# Mutations in a minibinder against intracellular protease 1

Target, intracellular protease 1 from Methanomassiliicoccales: MHTGILVYDTCAQFEVMFASWILKDKGEVVTYGLEMRDYESMEGFRLRPHRLLEDMIPDEISLFIIPGGQPDVIAGNMILGKKLRGLNDRGKLLAAICGGPVHLGKAGVLQGKRFTTSVYEERKGDFEGGTYVDEDLVEDGNVITAWPNAYADFAIALGRRMNAFKDEAEEQQVIHIIKEFKRE

Starting minibinder, 70 residues: SDDDRDRSARVALAQLRRLVRRLRRNPNDPGLMFFLFISLRYYARNSPNFADEFQELLDELYEIYRRVQQ

Structure prediction before any mutation:
């Protein structure tokens, strides 16, 4: 059982780096791409996926994370849609941030669910059947969605859902590190 | 393709304009400001047919940033 993270051209890696850091102690973090090639992140990182998304086995996933980016690079991809539906049908945790929720919407995963996204106003048609909530982070069942400014809260929420913190003290220490950037 | 790139840039421009307006109304949001600096700089560099529009929006973001520093 591992955490999967989607990689694609324009993906915003900063949005998922804290989540990846927290979750590495709970199991493997595995990146998936539609092709086995180097992708360019929004920040300019060259990212080679660990595995093909087509080869992903839904039963091996505990949590799948979709970073933001330009949705139209991969929106409507049939392999992505099939894999997201397979994860959803098995009750696996699905997390998406910024423009990432578009892919959940297009896969039909948001039917009957509360969610948020920073692109709602521009992409309402992609979210039919879901209930948009104007909050920075929304959890509903197996789905966790967030605005890009909430990338630290997104990581903490995923850590909680995956039982990544030993105790409340460790959780507060991590919160202090990633949200309160003070020397003293 | 160039047509796909332009369509994507047009959508991104609309989104990022709205987010800059949101930040202007509530400028004490360092996460959104950080995201907007990264995004606008990326698109200004990688969307040649819209570079001026993205640069203009990036200049607006910089003005918001300067006011928060005062």
């Amino acid at each position: 059982m591992h955490t999967g993270i989607l990689v694609y051209d324009t993906c915003a890696q900063f949005e998922v780096m804290f989540a990846s850091w927290i979750l590495k102690d709970k199991g493997e973090v595995v990146t998936y791409g539609l092709e086995m090639r180097d992708y360019e992140s929004m920040e300019g990182f060259r990212l080679r996926p660990h595995r093909l998304l087509e080869d992903m086995i839904p039963d091996e996933i505990s949590l799948f994370i979709i970073p933001g980016g330009q949705p139209d690079v991969i929106a409507g991809n049939m392999i992505l849609g099939k894999k997201l539906r397979g994860l959803n049908d098995r009750g696996k945790l699905l997390a998406a941030i910024c423009g990432g929720p578009v892919h959940l919407g297009k896969a039909g995963v948001l039917q009957g669910k509360r969610f948020t996204t920073s692109v709602y106003e521009e992409r309402k048609g992609d979210f039919e059947g879901g209930t948009y909530v104007d909050e920075d982070l929304v959890e509903d069942g197996n789905v966790i969605t967030a605005w890009p400014n909430a990338y630290a809260d997104f990581a903490i929420a995923l850590g909680r859902r995956m039982n990544a913190f030993k105790d409340e003290a460790e959780e507060q220490q991590v919160i202090h590190i990633i949200k309160e950037f003070k020397r003293e | 393709s160039d047509d796909d790139r332009d369509r994507s840039a047009r959508v991104a421009l609309a989104q990022l304009r709205r987010l800059v307006r949101r930040l202007r109304r509530n400028p004490n949001d360092p996460g959104l400001m950080f995201f907007l600096f990264i995004s606008l700089r990326y698109y200004a560099r990688n969307s040649p047919n819209f570079a001026d529009e993205f640069q203009e929006l990036l200049d607006e973001l910089y003005e918001i940033y300067r006011r928060v520093q005062q």

The site on the target combined nonpolar residues, including Phe14, Met42 and Trp147, with the amides Gln70 and Asn149 and acidic residues such as Asp72, Glu122 and Asp134. All structures and outcomes here were computed, and none was measured experimentally.

## Glutamate in place of Ser39

With glutamate in place of Ser39, in the binder's second helix, the design was inferior to the start by the score. Neither version could be placed reliably on the target, so contacts offered no explanation. Serine was retained.

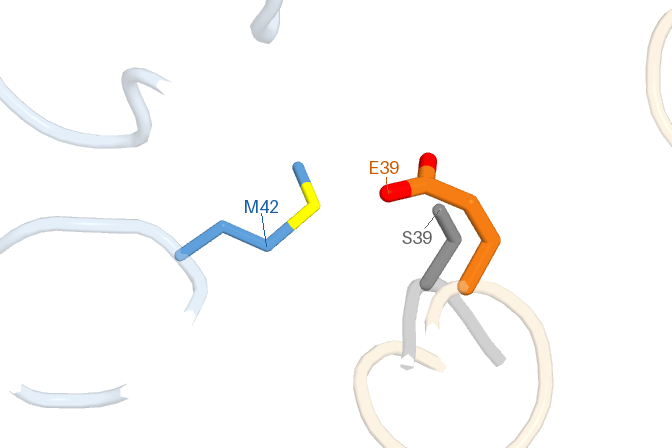
Glutamate (orange) in place of Ser39 (gray), with target Met42 (blue). Each close-up shows one of several predicted models, with close polar atoms joined by dashes; the text goes by what most predictions agree on, which may be fewer bonds.

## Aspartate in place of Ala9

Aspartate in place of Ala9, in the first helix, increased predicted affinity and was carried forward. The binder now adopted a defined position, with Asp9 hydrogen-bonded to target Gln70. A carboxylate can accept a hydrogen bond from an amide, as alanine cannot, which may have helped anchor the helix.

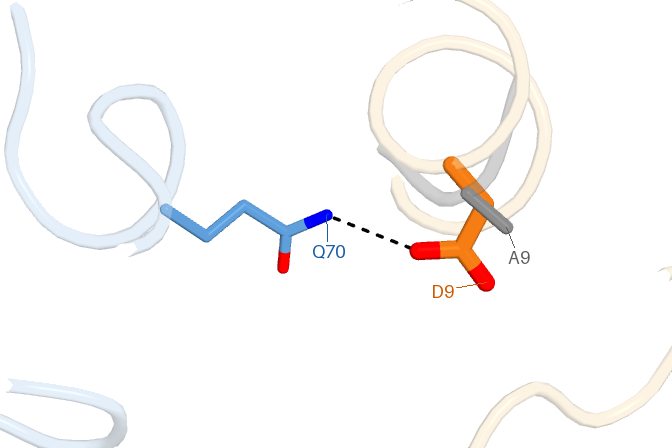
Aspartate in place of Ala9, with target Gln70.

## Methionine in place of Ile38

Methionine in place of Ile38, in the second helix, was predicted to destabilize the complex greatly and was discarded. Isoleucine had rested against target Phe14 and Met42, whereas the mutant's placement was uncertain. This nonpolar patch may prefer a compact, branched side chain to a long, flexible one.

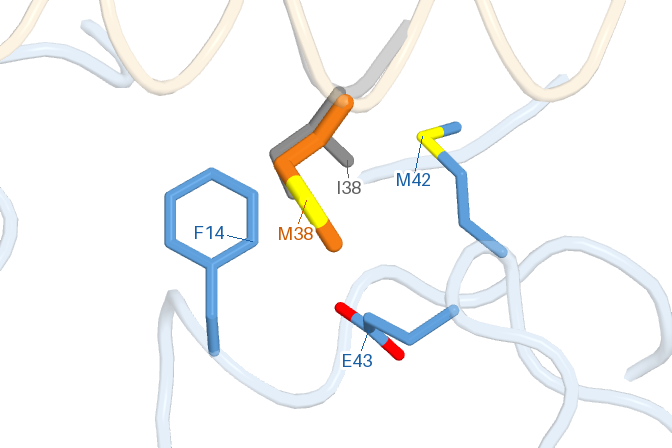
Methionine in place of Ile38, with target Phe14, Met42 and Glu43.

## Valine in place of Ser8

Valine in place of Ser8, in the first helix, decreased predicted affinity and was dropped. Serine had lain against target Gln70 and Asp72, hydrogen-bonding to the latter. With valine no dependable binding mode emerged, possibly because it has no hydroxyl to offer that carboxylate.

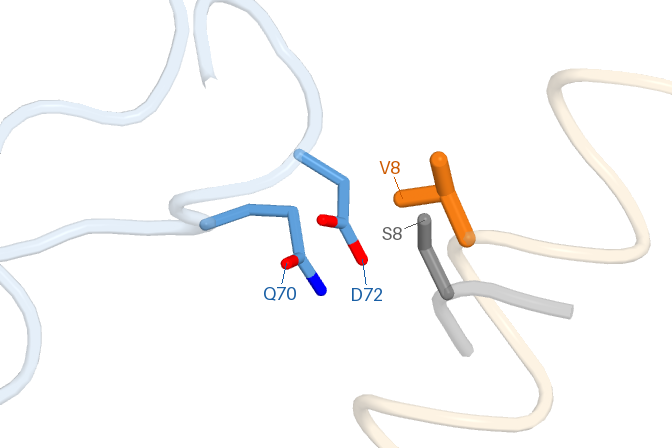
Valine in place of Ser8, with target Gln70 and Asp72.

## Aspartate in place of Arg5

Aspartate in place of Arg5, early in the first helix, left predicted affinity essentially unchanged and was not adopted. Arginine had only grazed target Gln70, and aspartate made no lasting contact. Gln70 exchanged its hydrogen bond with binder Asp9 for one with binder Tyr43, perhaps an even trade.

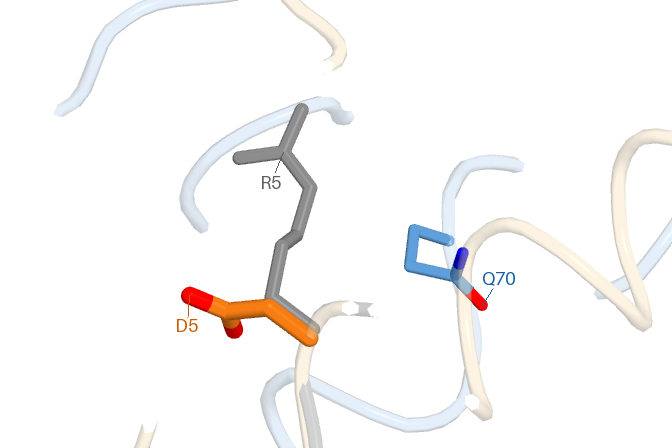
Aspartate in place of Arg5, with target Gln70.

## Methionine in place of Leu32

With methionine in place of Leu32, in the second helix, the binder was predicted to bind more tightly and became the best design so far. Leucine had touched target Asn149; methionine kept that contact and also reached Trp147. Its longer, sulfur-containing chain suits aromatic rings, a plausible source of the gain.

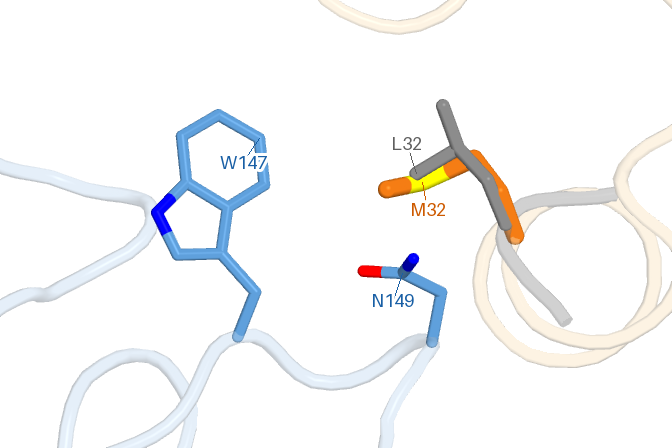
Methionine in place of Leu32, with target Trp147 and Asn149.

## Aspartate in place of Val11 and arginine in place of Gln15

Aspartate in place of Val11 and arginine in place of Gln15, both in the first helix, together decreased predicted affinity, and neither was kept. Valine had packed against target Glu122, whereas aspartate sat near the like charge of target Asp72. Arginine preserved glutamine's contacts with target Val119 and Glu122, while binder Tyr42 lost target Thr10. Charge repulsion was a likely contributor, though the mutations were not tested separately.

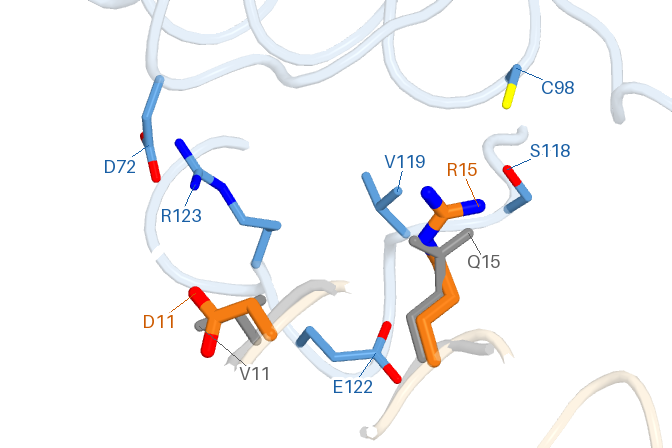
Aspartate in place of Val11 and arginine in place of Gln15, with target residues including Asp72, Val119 and Glu122.

## Valine in place of Ala44

Valine in place of Ala44, in the second helix, was predicted to stabilize the complex and was retained. Neither residue touched the target consistently. Elsewhere, binder Asp29 gained a hydrogen bond to target Asn149, and binder Ser8 lost its packing against Gln70. The benefit was presumably indirect, perhaps through a shift in the helices.

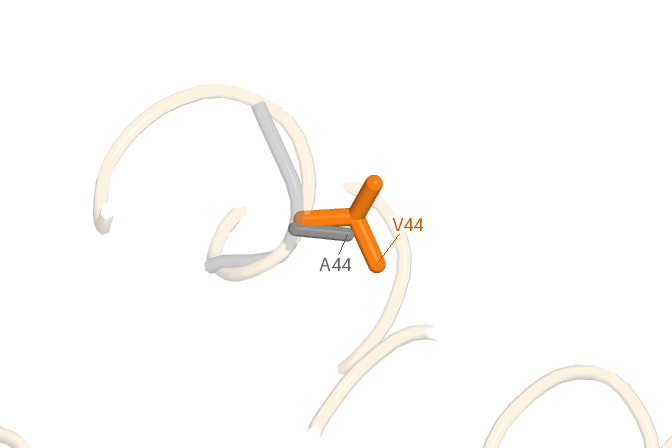
Valine in place of Ala44, with no target residue near enough to draw.

## Glutamine in place of Arg5

Glutamine in place of Arg5 was about level with the best design so far by the score, so arginine stayed. Arginine had no persistent contact here, whereas glutamine hydrogen-bonded to target Gln70. That residue also gained contacts with binder Ser8 and Asp9 but lost its bond to Tyr43. Rearranging partners around this amide apparently brought little net benefit.

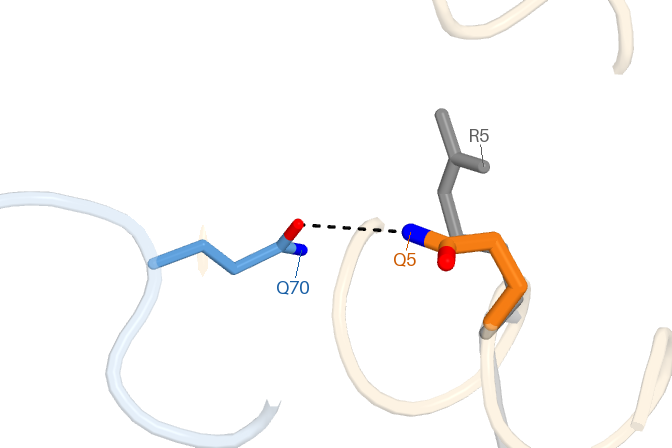
Glutamine in place of Arg5, with target Gln70.

## Methionine in place of Gln15 and isoleucine in place of Leu19

Methionine in place of Gln15 and isoleucine in place of Leu19 together increased predicted affinity, and both first-helix mutations were carried forward. Methionine added target Ser118 to glutamine's contacts with Val119 and Glu122, while isoleucine, like leucine, lay against target Trp147. Binder Asp9 regained its hydrogen bond to Gln70. Broader packing may have helped, but neither mutation could be credited alone.

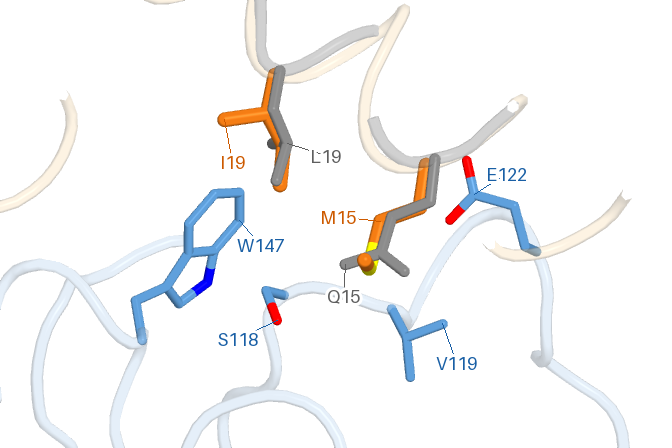
Methionine in place of Gln15 and isoleucine in place of Leu19, with target Ser118, Val119, Glu122 and Trp147.

## Valine in place of Ile38

Valine in place of Ile38 made little difference to predicted affinity and was not adopted. It held isoleucine's contacts with target Phe14 and Met42 but no longer reached Glu43. Given the methionine result, branching next to the backbone, which valine and isoleucine share, seemed more important than reach.

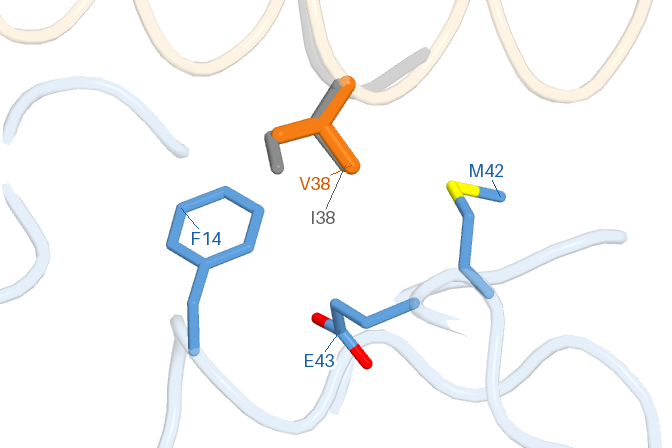
Valine in place of Ile38, with target Phe14, Met42 and Glu43.

## Methionine in place of Phe35

With methionine in place of Phe35, in the second helix, the design was predicted to bind far more weakly and was rejected. Phenylalanine had fitted against target Phe14, Cys98 and Pro148; methionine lost Cys98. Target Gln70 also gained packing from binder Ser8 and lost its bond to Tyr43. A broad, rigid ring probably filled this nonpolar surface better.

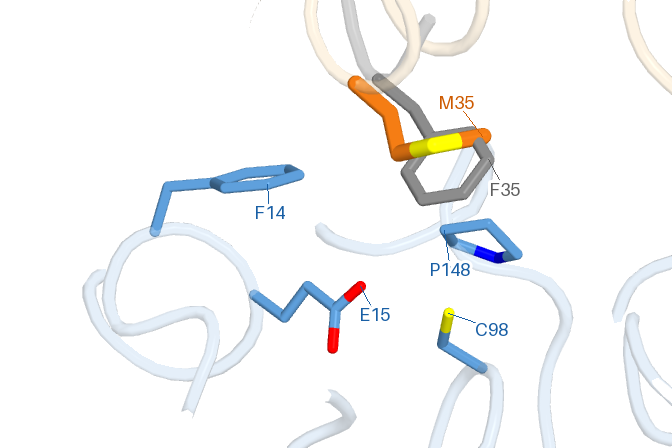
Methionine in place of Phe35, with target Phe14, Glu15, Cys98 and Pro148.

## Threonine in place of Asp9 and lysine in place of Arg18

Threonine in place of Asp9 with lysine in place of Arg18, both in the first helix, was inferior by the score, and the pair was dropped. Threonine merely brushed target Gln70, where aspartate had formed a hydrogen bond. Lysine kept arginine's bond to the target Ser118 backbone and its salt bridge to Glu122, and turned packing against Glu121 into another salt bridge. The lost hydrogen bond may have outweighed this, although either mutation could have been responsible.

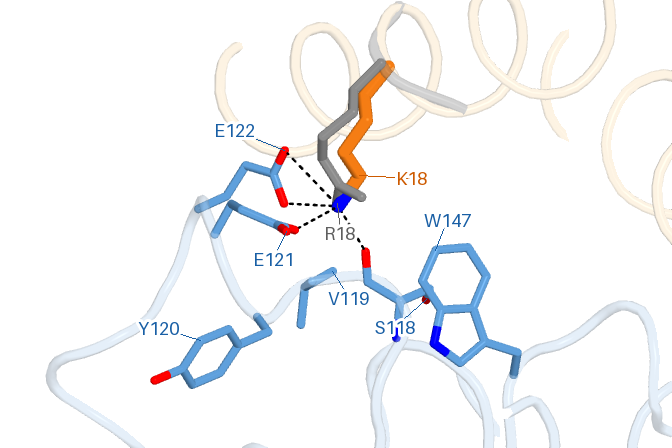
Lysine in place of Arg18, with target residues including Ser118, Glu121 and Glu122.

## Tryptophan in place of Asp29

Tryptophan in place of Asp29, in the loop between the first two helices, sharply decreased predicted affinity and was discarded. Aspartate had both packed against and hydrogen-bonded to target Asn149, while tryptophan found no stable partner. The position appeared to suit a small hydrogen-bond acceptor better than a bulky ring.

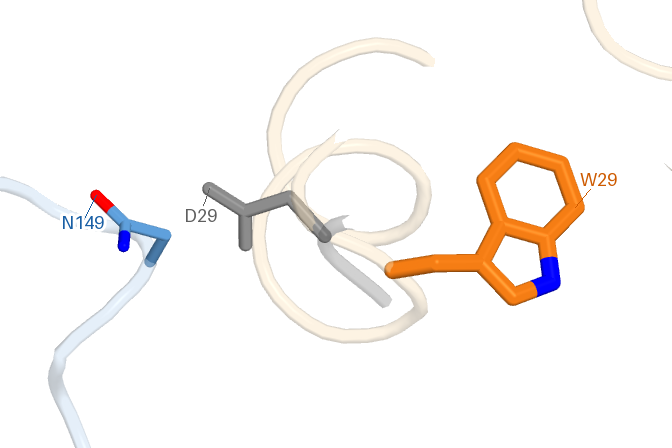
Tryptophan in place of Asp29, with target Asn149.

## Leucine in place of Arg18

Leucine in place of Arg18 was predicted to destabilize the complex severely, so arginine remained. Packing against target Glu121 survived, but the hydrogen bond to the Ser118 backbone and the salt bridge to Glu122 disappeared. Nonpolar contact alone seemed insufficient on this acidic stretch.

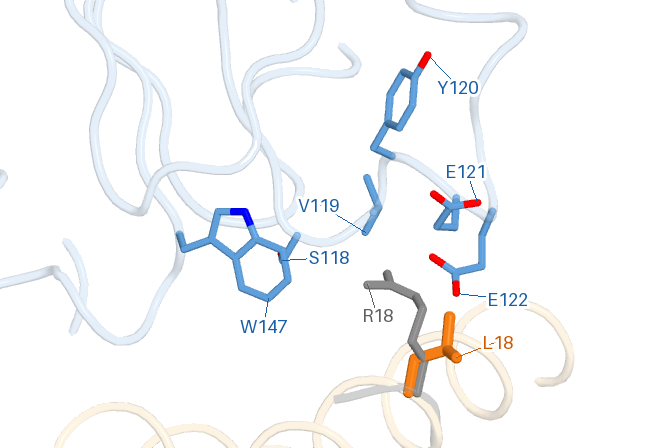
Leucine in place of Arg18, with target residues including Ser118, Glu121 and Glu122.

## Tyrosine in place of Arg22

With tyrosine in place of Arg22, in the first helix, the design was predicted to bind more weakly and was set aside. Arginine had formed a salt bridge with target Asp134 and leaned on Trp147; tyrosine sustained neither contact. Binder Asp29 also lost packing against Asn149, while binder Ser8 regained Gln70. A long, cationic side chain probably served the target's carboxylate and ring at once.

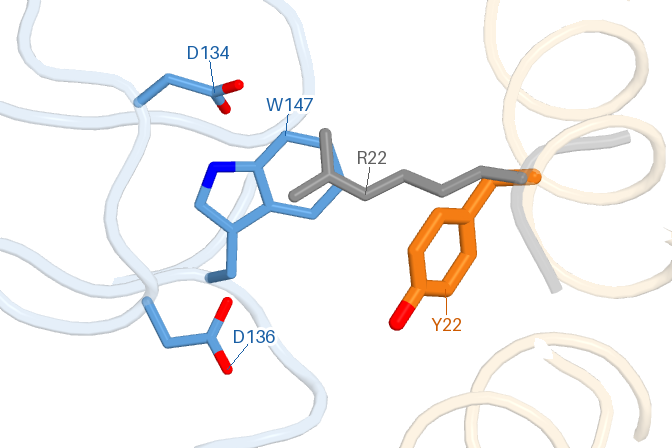
Tyrosine in place of Arg22, with target Asp134, Asp136 and Trp147.

## The final design

The best design overall was: SDDDRDRSDRVALAMLRRIVRRLRRNPNDPGMMFFLFISLRYYVRNSPNFADEFQELLDELYEIYRRVQQ

It carried the new residues Asp9, Met15, Ile19, Met32 and Val44. It was far superior to the start by the score, and its interface was predicted with confidence.

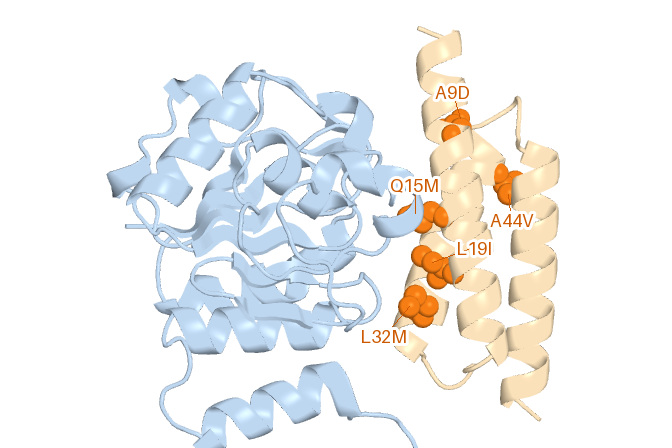
The final complex, with the target pale blue, the binder pale orange and the mutated side chains as orange spheres.

## What the target wants from a binder

The predictions favored a nonpolar face on the binder's second helix: an aromatic ring at position 35 against target Phe14, Cys98 and Pro148, isoleucine or valine at 38 against Phe14 and Met42, and methionine at 32 reaching Trp147. Binder Phe34, Tyr42 and Tyr43 also made contact but were never varied.

On the first helix, they favored positive charge at 18 and 22, facing target Glu122 and Asp134, and the pairing of methionine at 15 with isoleucine at 19. Small hydrogen-bonding residues suited binder positions 8, 9 and, in the loop, 29, opposite target Asp72, Gln70 and Asn149 respectively. Valine at 44 helped without steady contact, and position 5 tolerated both mutations tried.

The predictions argued against methionine at 35 or 38, a bulky ring at 29, nonpolar replacements at 8 or 18, tyrosine at 22 and, less certainly, an acidic residue at 11 beside target Asp72.